Scientist: The target is an ankyrin repeat domain-containing protein from Halomonas: MVSDIYTEGQWPQEYTHGKWSQWPDDLSLKDHLHAVYSDIYEKVKAVTSTDDFSSTIEYKLLGREFLQAVKRGTPATVAAYLDAGMPVNFQDPRTFQTALHVAAACRARAAIRVLVKHPDCNFIIRDRYGRLPSELAYEFGADPALARYLANKEFKYASTHGCVLKYRETLSKKFID

The starting minibinder is: SLEKLFKSIVYSLYKGAAENAELVKEFQKAADYLEEEYEKIKGKGEEALKKLVEEAKRRARKLFDKAKEIKKEKEDD

Colleague: All structures and binding effects here are computed estimates, untested by experiment.

Scientist: True or false: E35D+R61Q in the binder strengthens predicted binding.

Colleague: False; predicted binding weakens, and the starting design remains the template, the best so far. Binder E35, in helix 2, rests against target W20. Binder R61, in helix 3, touches target V36 and Y37, hydrogen-bonds to the V36 backbone and forms a salt bridge with D39. Both replacements shorten the side chain, and glutamine removes a charge. Either could matter, but this candidate cannot be placed reliably on the target.

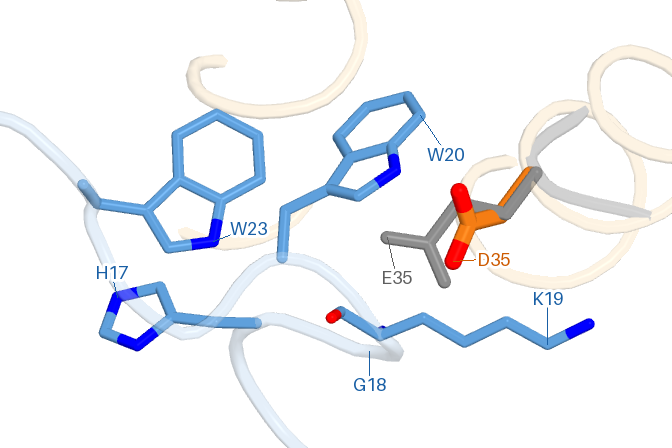
E35D is overlaid on the template's pose near target K19, W20 and W23, with the old side chain gray, the new one orange and target residues blue. Each close-up shows one of several predicted models, with close polar atoms joined by dashes; the text counts only contacts that most of the models share.

Scientist: How does E35N+E69K alter the modeled interaction?

Colleague: It is diminished, so the template stays. Asparagine removes the binder's negative charge beside target W20, while lysine reverses the charge at a helix 3 position touching target P75 and A110. No dependable binding arrangement emerges, and the two effects cannot be separated.

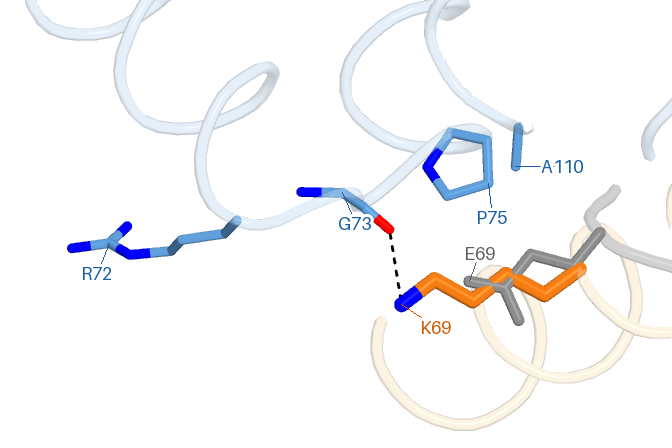
E69K is shown with target R72, G73, P75 and A110.

Scientist: What is the expected affinity change for A21K?

Colleague: A large increase, and this candidate becomes the template. Neither alanine nor lysine at this binder loop position touches the target consistently. Elsewhere, binder K68 gains a backbone hydrogen bond to target R113 and loses contact with V114. Those small shifts do not explain so large a gain.

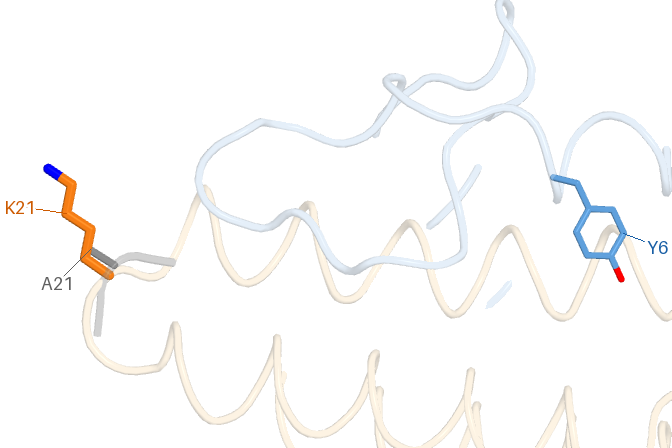
A21K is shown with target Y6.

Scientist: Does L5V+Y11A+Q28M lose predicted affinity?

Colleague: Yes, a great deal, and the template is kept. In helix 1, binder L5 touches target A35, and binder Y11 lies against target W23, L27 and H32. Binder Q28, in helix 2, only grazes target Y15. Stripping away the tyrosine ring and shortening the leucine plausibly leaves gaps, though the candidate's position is too uncertain to show them, and no single replacement can be blamed.

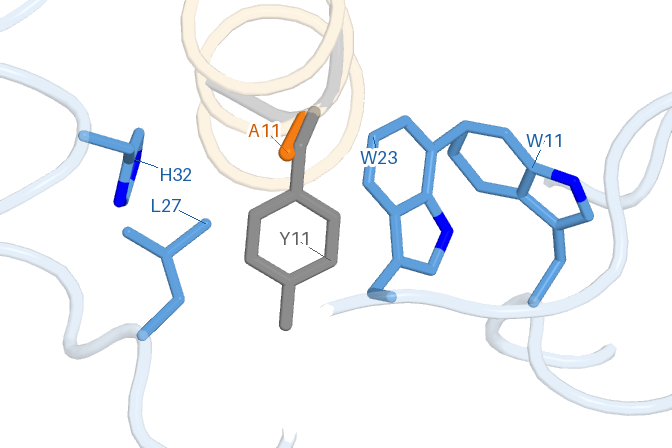
Y11A is overlaid on the template's pose among target W11, W23, L27 and H32.

Scientist: What is the net effect of K68L+K72L?

Colleague: A net gain in predicted binding, and both replacements enter the template. In helix 3, binder L68 keeps the lysine's contacts with target P75 and A76. Binder L72 still meets target A110 and R113, but no longer R109. The backbone hydrogen bonds from both positions to target R113 disappear. Leucine may suit this largely nonpolar patch better, and removing positive charges near target arginines may ease repulsion.

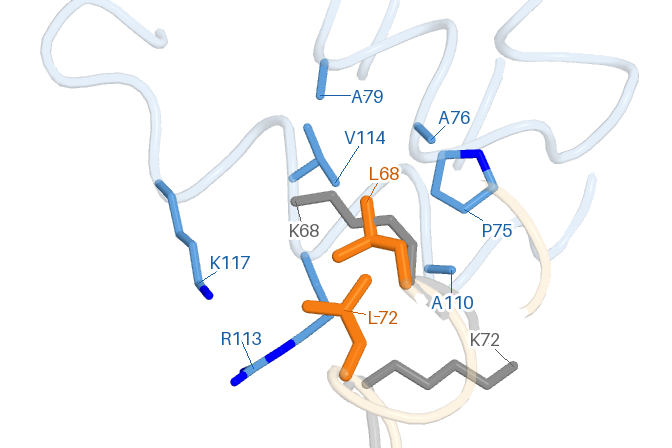
K68L+K72L is shown with target P75, A76, A110 and R113.

Scientist: True or false: D65V strengthens modeled binding.

Colleague: False; modeled binding becomes much weaker, so the template keeps D65. This helix 3 aspartate sits against target T74 and P75 and hydrogen-bonds to the backbone of A76 and T77. That is the start of a target helix, where exposed backbone NH groups typically welcome a carboxylate. Valine's side chain cannot accept hydrogen bonds, which probably explains why the candidate finds no convincing fit.

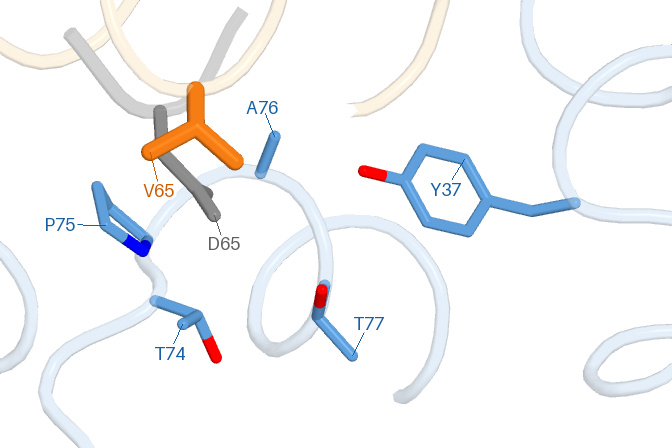
D65V is shown with target T74, P75, A76 and T77.

Scientist: How does K15L alter the interaction?

Colleague: The predicted strength is about the same, and the replacement is not kept. Binder K15, in helix 1, touches target L29; leucine keeps that contact and also reaches target Y6 and W11. Binder S8 additionally settles against target H32 with a hydrogen bond. The added contacts bring no clear benefit.

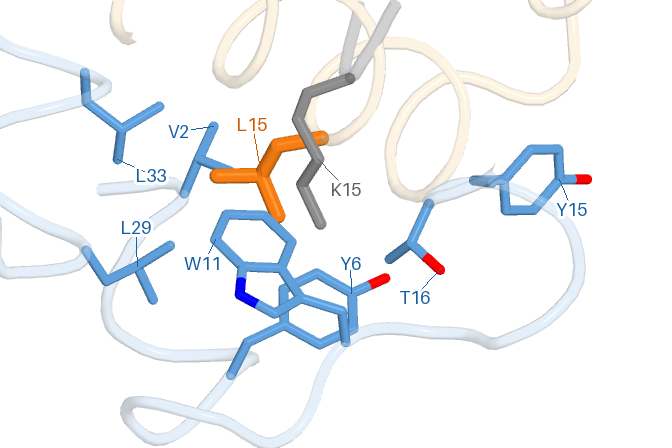
K15L is shown with target Y6, W11 and L29.

Scientist: What affinity change is expected for V24W?

Colleague: None to speak of, so the template stands. Binder V24, in helix 2, has no persistent target contact in the template, whereas tryptophan reaches target W11 and P12. Binder S8 gains a hydrogen bond to target H32, and binder E35 meets target K19. As with K15L, covering the area around target W11 seems to add little.

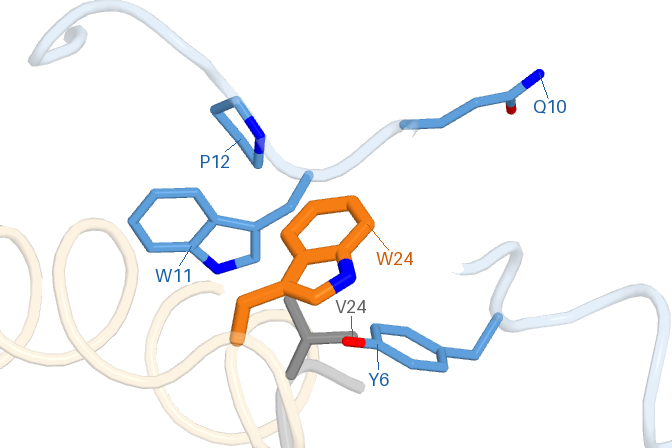
V24W is shown with target Y6, Q10, W11 and P12.

Scientist: Does Y11F+K57Y lose predicted affinity?

Colleague: Yes, and neither replacement is carried forward. Binder Y11 touches target H32 in this template, and phenylalanine adds target W11 and W23. In helix 3, binder Y57 preserves the lysine's hydrogen bond to target S38 and adds contact with V36 and D39. The contacts alone do not explain the decline, although losing a positive charge near target D39 might contribute.

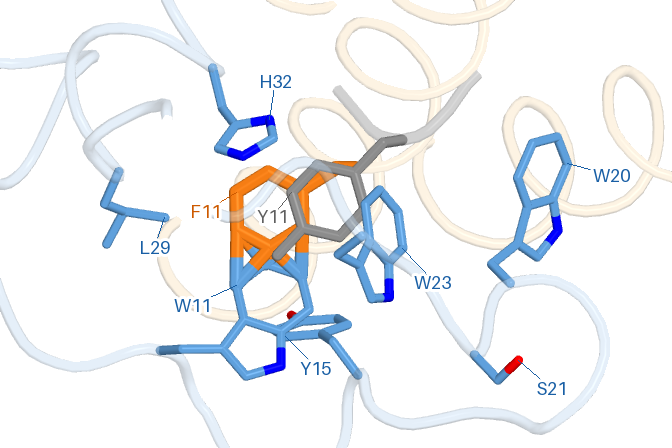
Y11F is shown with target W11, W23 and H32.

Scientist: Does S8L+D65V+L72V reduce how well the binder holds the target?

Colleague: Yes, the predicted hold is greatly reduced, and the template is unchanged. Binder S8, in helix 1, only brushes target P24, H32 and A35, while binder L72 rests on target A110 and R113. The candidate has no trustworthy pose. D65V is very damaging alone, so losing the aspartate's hydrogen bonds to the target backbone may be explanation enough; the other replacements cannot be judged separately.

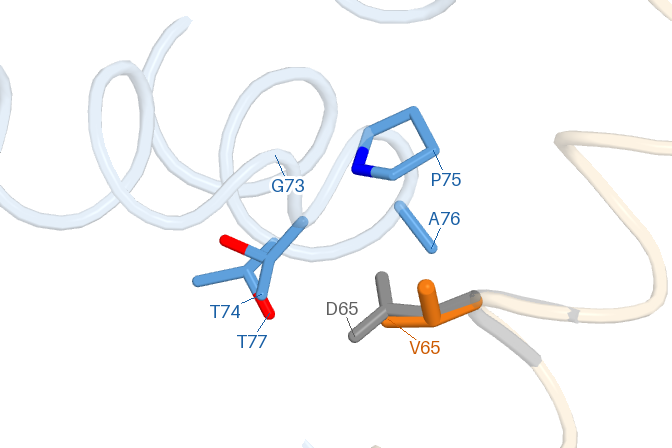
D65V is overlaid on the template's pose beside target T74, P75, A76 and T77.

Scientist: What is the net effect of K57F+L72Y?

Colleague: A net loss in computed binding, so the template stays. Binder F57 touches target V36 but gives up the lysine's charge and its hydrogen bond to target S38. Binder Y72 retains target A110 and R113 and extends to V114 and K117. The lost polar interaction may outweigh the wider contact, though neither replacement is isolated.

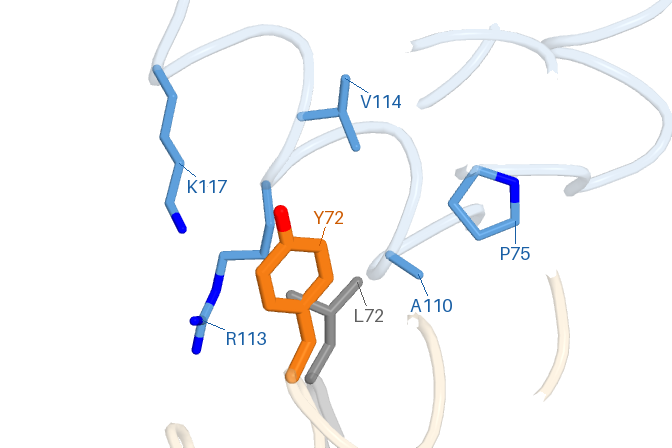
L72Y is shown with target A110, R113, V114 and K117.

Scientist: True or false: F6N+Y11K+D32N strengthens predicted binding.

Colleague: True, predicted binding improves, and this becomes the template. Where binder Y11 touches only target H32, K11 lies along target W23, D25 and H32, hydrogen-bonds to the backbone of W20 and W23, and forms a salt bridge with D25. Binder F6 and D32 have no lasting contacts, and their replacements make only faint ones: N6 with target W20, and N32 with target H17 and G18.

Nearby, binder S8 gains a hydrogen bond to target H32, binder K15 gains one to the backbone of target L27, and binder Y14 meets target S21. Lysine at position 11 seems well suited, with its hydrocarbon stem against rings and its charged tip among oxygens, but the gain belongs to the replacements together.

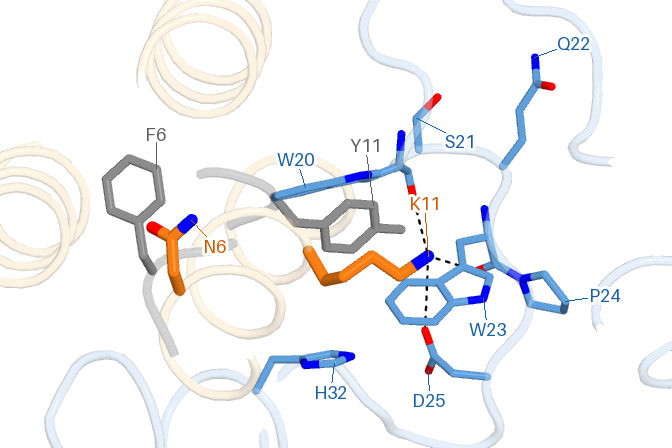
F6N+Y11K is shown with target W20, W23, D25 and H32.

Scientist: How does K57L+R61K alter the modeled interaction?

Colleague: It is sharply diminished, and the template is retained. Binder L57 trades the hydrogen bond to target S38 for contact with V36. Binder K61 keeps the salt bridge to target D39 and the contacts with V36 and Y37, but lacks arginine's hydrogen bond to the V36 backbone. Binder I9 also loses touch with target A35 and V36. This suggests that the site needs specific hydrogen bonds as well as charge.

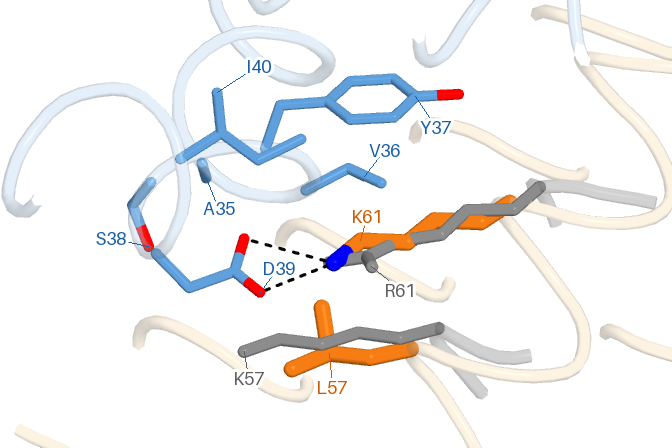
K57L+R61K is shown with target V36, Y37, S38 and D39.

Scientist: What is the expected affinity change for K7R+K11F?

Colleague: A decrease, so the template keeps both lysines. In helix 1, binder R7 stays against target W23 but loses W20. Binder F11 touches target W11, W20, W23 and H32, but without the lysine's backbone hydrogen bonds or salt bridge to D25. Binder E35 swaps its hydrogen bond to the backbone of target K19 for a salt bridge. The result fits a preference for lysine at position 11, though K7R may share responsibility.

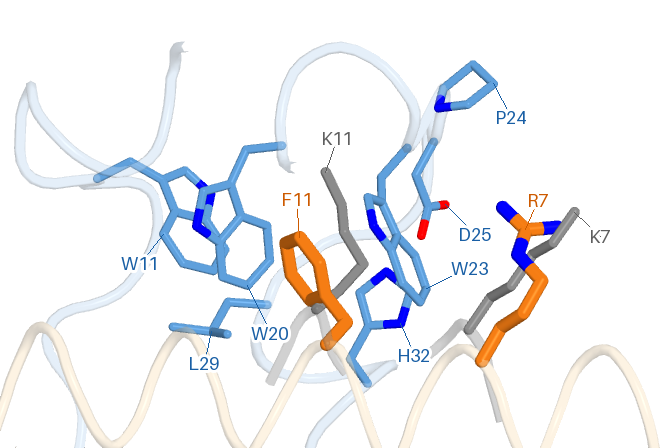
K7R+K11F is shown with target W20, W23, D25 and H32.

Scientist: Does L72T+D76Y lose predicted affinity?

Colleague: No, it is roughly preserved, and the template stays. Binder T72 touches target A110 and R113 just as leucine does. Near the binder's end, Y76 gives up the aspartate's salt bridge with target R113, instead touching target R109, L146 and Y149 and hydrogen-bonding to the R109 backbone. Binder E75 switches its salt bridge from target K117 to R113, and binder D65 loses its bond to target T77. The gains and losses may cancel.

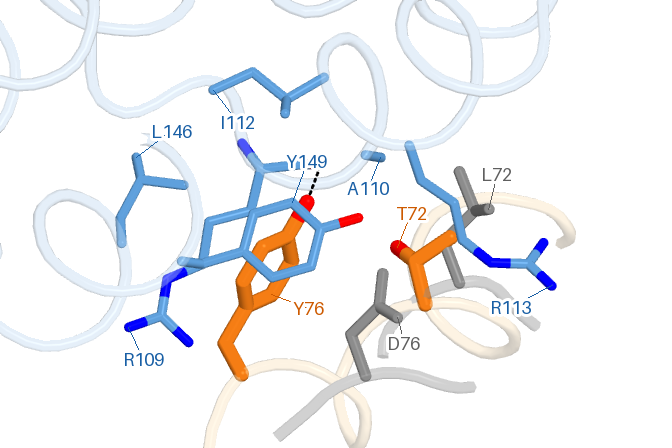
L72T+D76Y is shown with the old binder overlaid on the new pose, near target R109, R113, L146 and Y149.

Scientist: Does Q28E+N32E+D65E loosen the binder's hold?

Colleague: No, the predicted hold is essentially unaffected, and the candidate is not adopted. Binder positions 28 and 32 make at most glancing contact before or after. Binder E65 preserves the hydrogen bonds to the backbone of target A76 and T77, adds one to the T77 side chain, and rests against A76 in place of P75. Set beside D65V, this suggests that the carboxylate matters more than its exact reach.

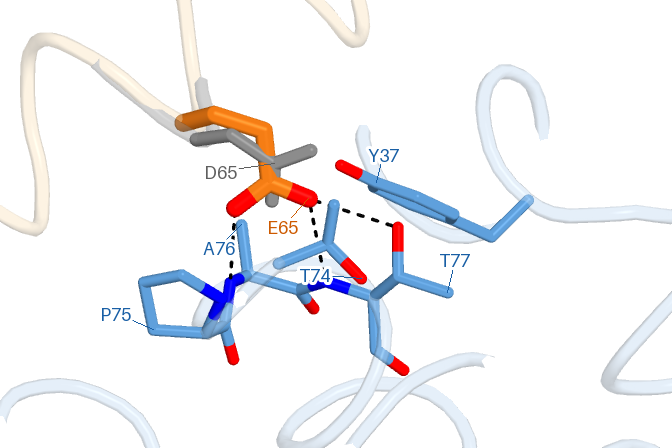
D65E is shown with target T74, P75, A76 and T77.

Scientist: Which design comes out best overall?

Colleague: The template carrying F6N+Y11K+A21K+D32N+K68L+K72L, which is predicted to bind far better than the starting design and has a confidently modeled interface. Its sequence is: SLEKLNKSIVKSLYKGAAENKELVKEFQKAANYLEEEYEKIKGKGEEALKKLVEEAKRRARKLFDKALEIKLEKEDD

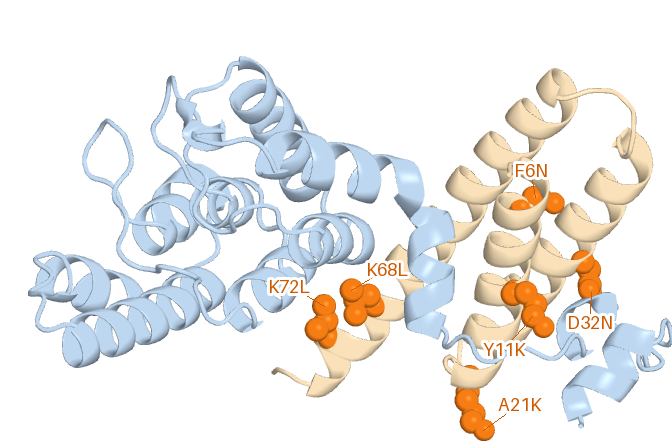
The final complex is shown with the target pale blue, the binder pale orange and side chains that differ from the start as orange spheres.

Scientist: What does this target want from a binder?

Colleague: The predictions favor well-placed polar groups surrounded by nonpolar contact. On binder helix 3, that means a carboxylate at 65 for the backbone of target A76 and T77, arginine at 61 for target V36 and D39, and lysine at 57 for target S38, though the evidence for 57 and 61 comes from combined replacements. Leucines at 68 and 72 are favored over the pair of lysines.

On helix 1, the favored design has lysine at 11, reaching target D25 and the nearby backbone, while binder K7, V10 and Y14 join E35 and Y38 of helix 2 around target W20. Lysine at binder position 21 is strongly favored, for reasons the contacts do not reveal.

The predictions argue against valine at 65 and against combinations that shorten E35 or strip the charge from 11, 57 or 61. Extra hydrophobic contact from binder position 15 or 24 brings no clear predicted gain.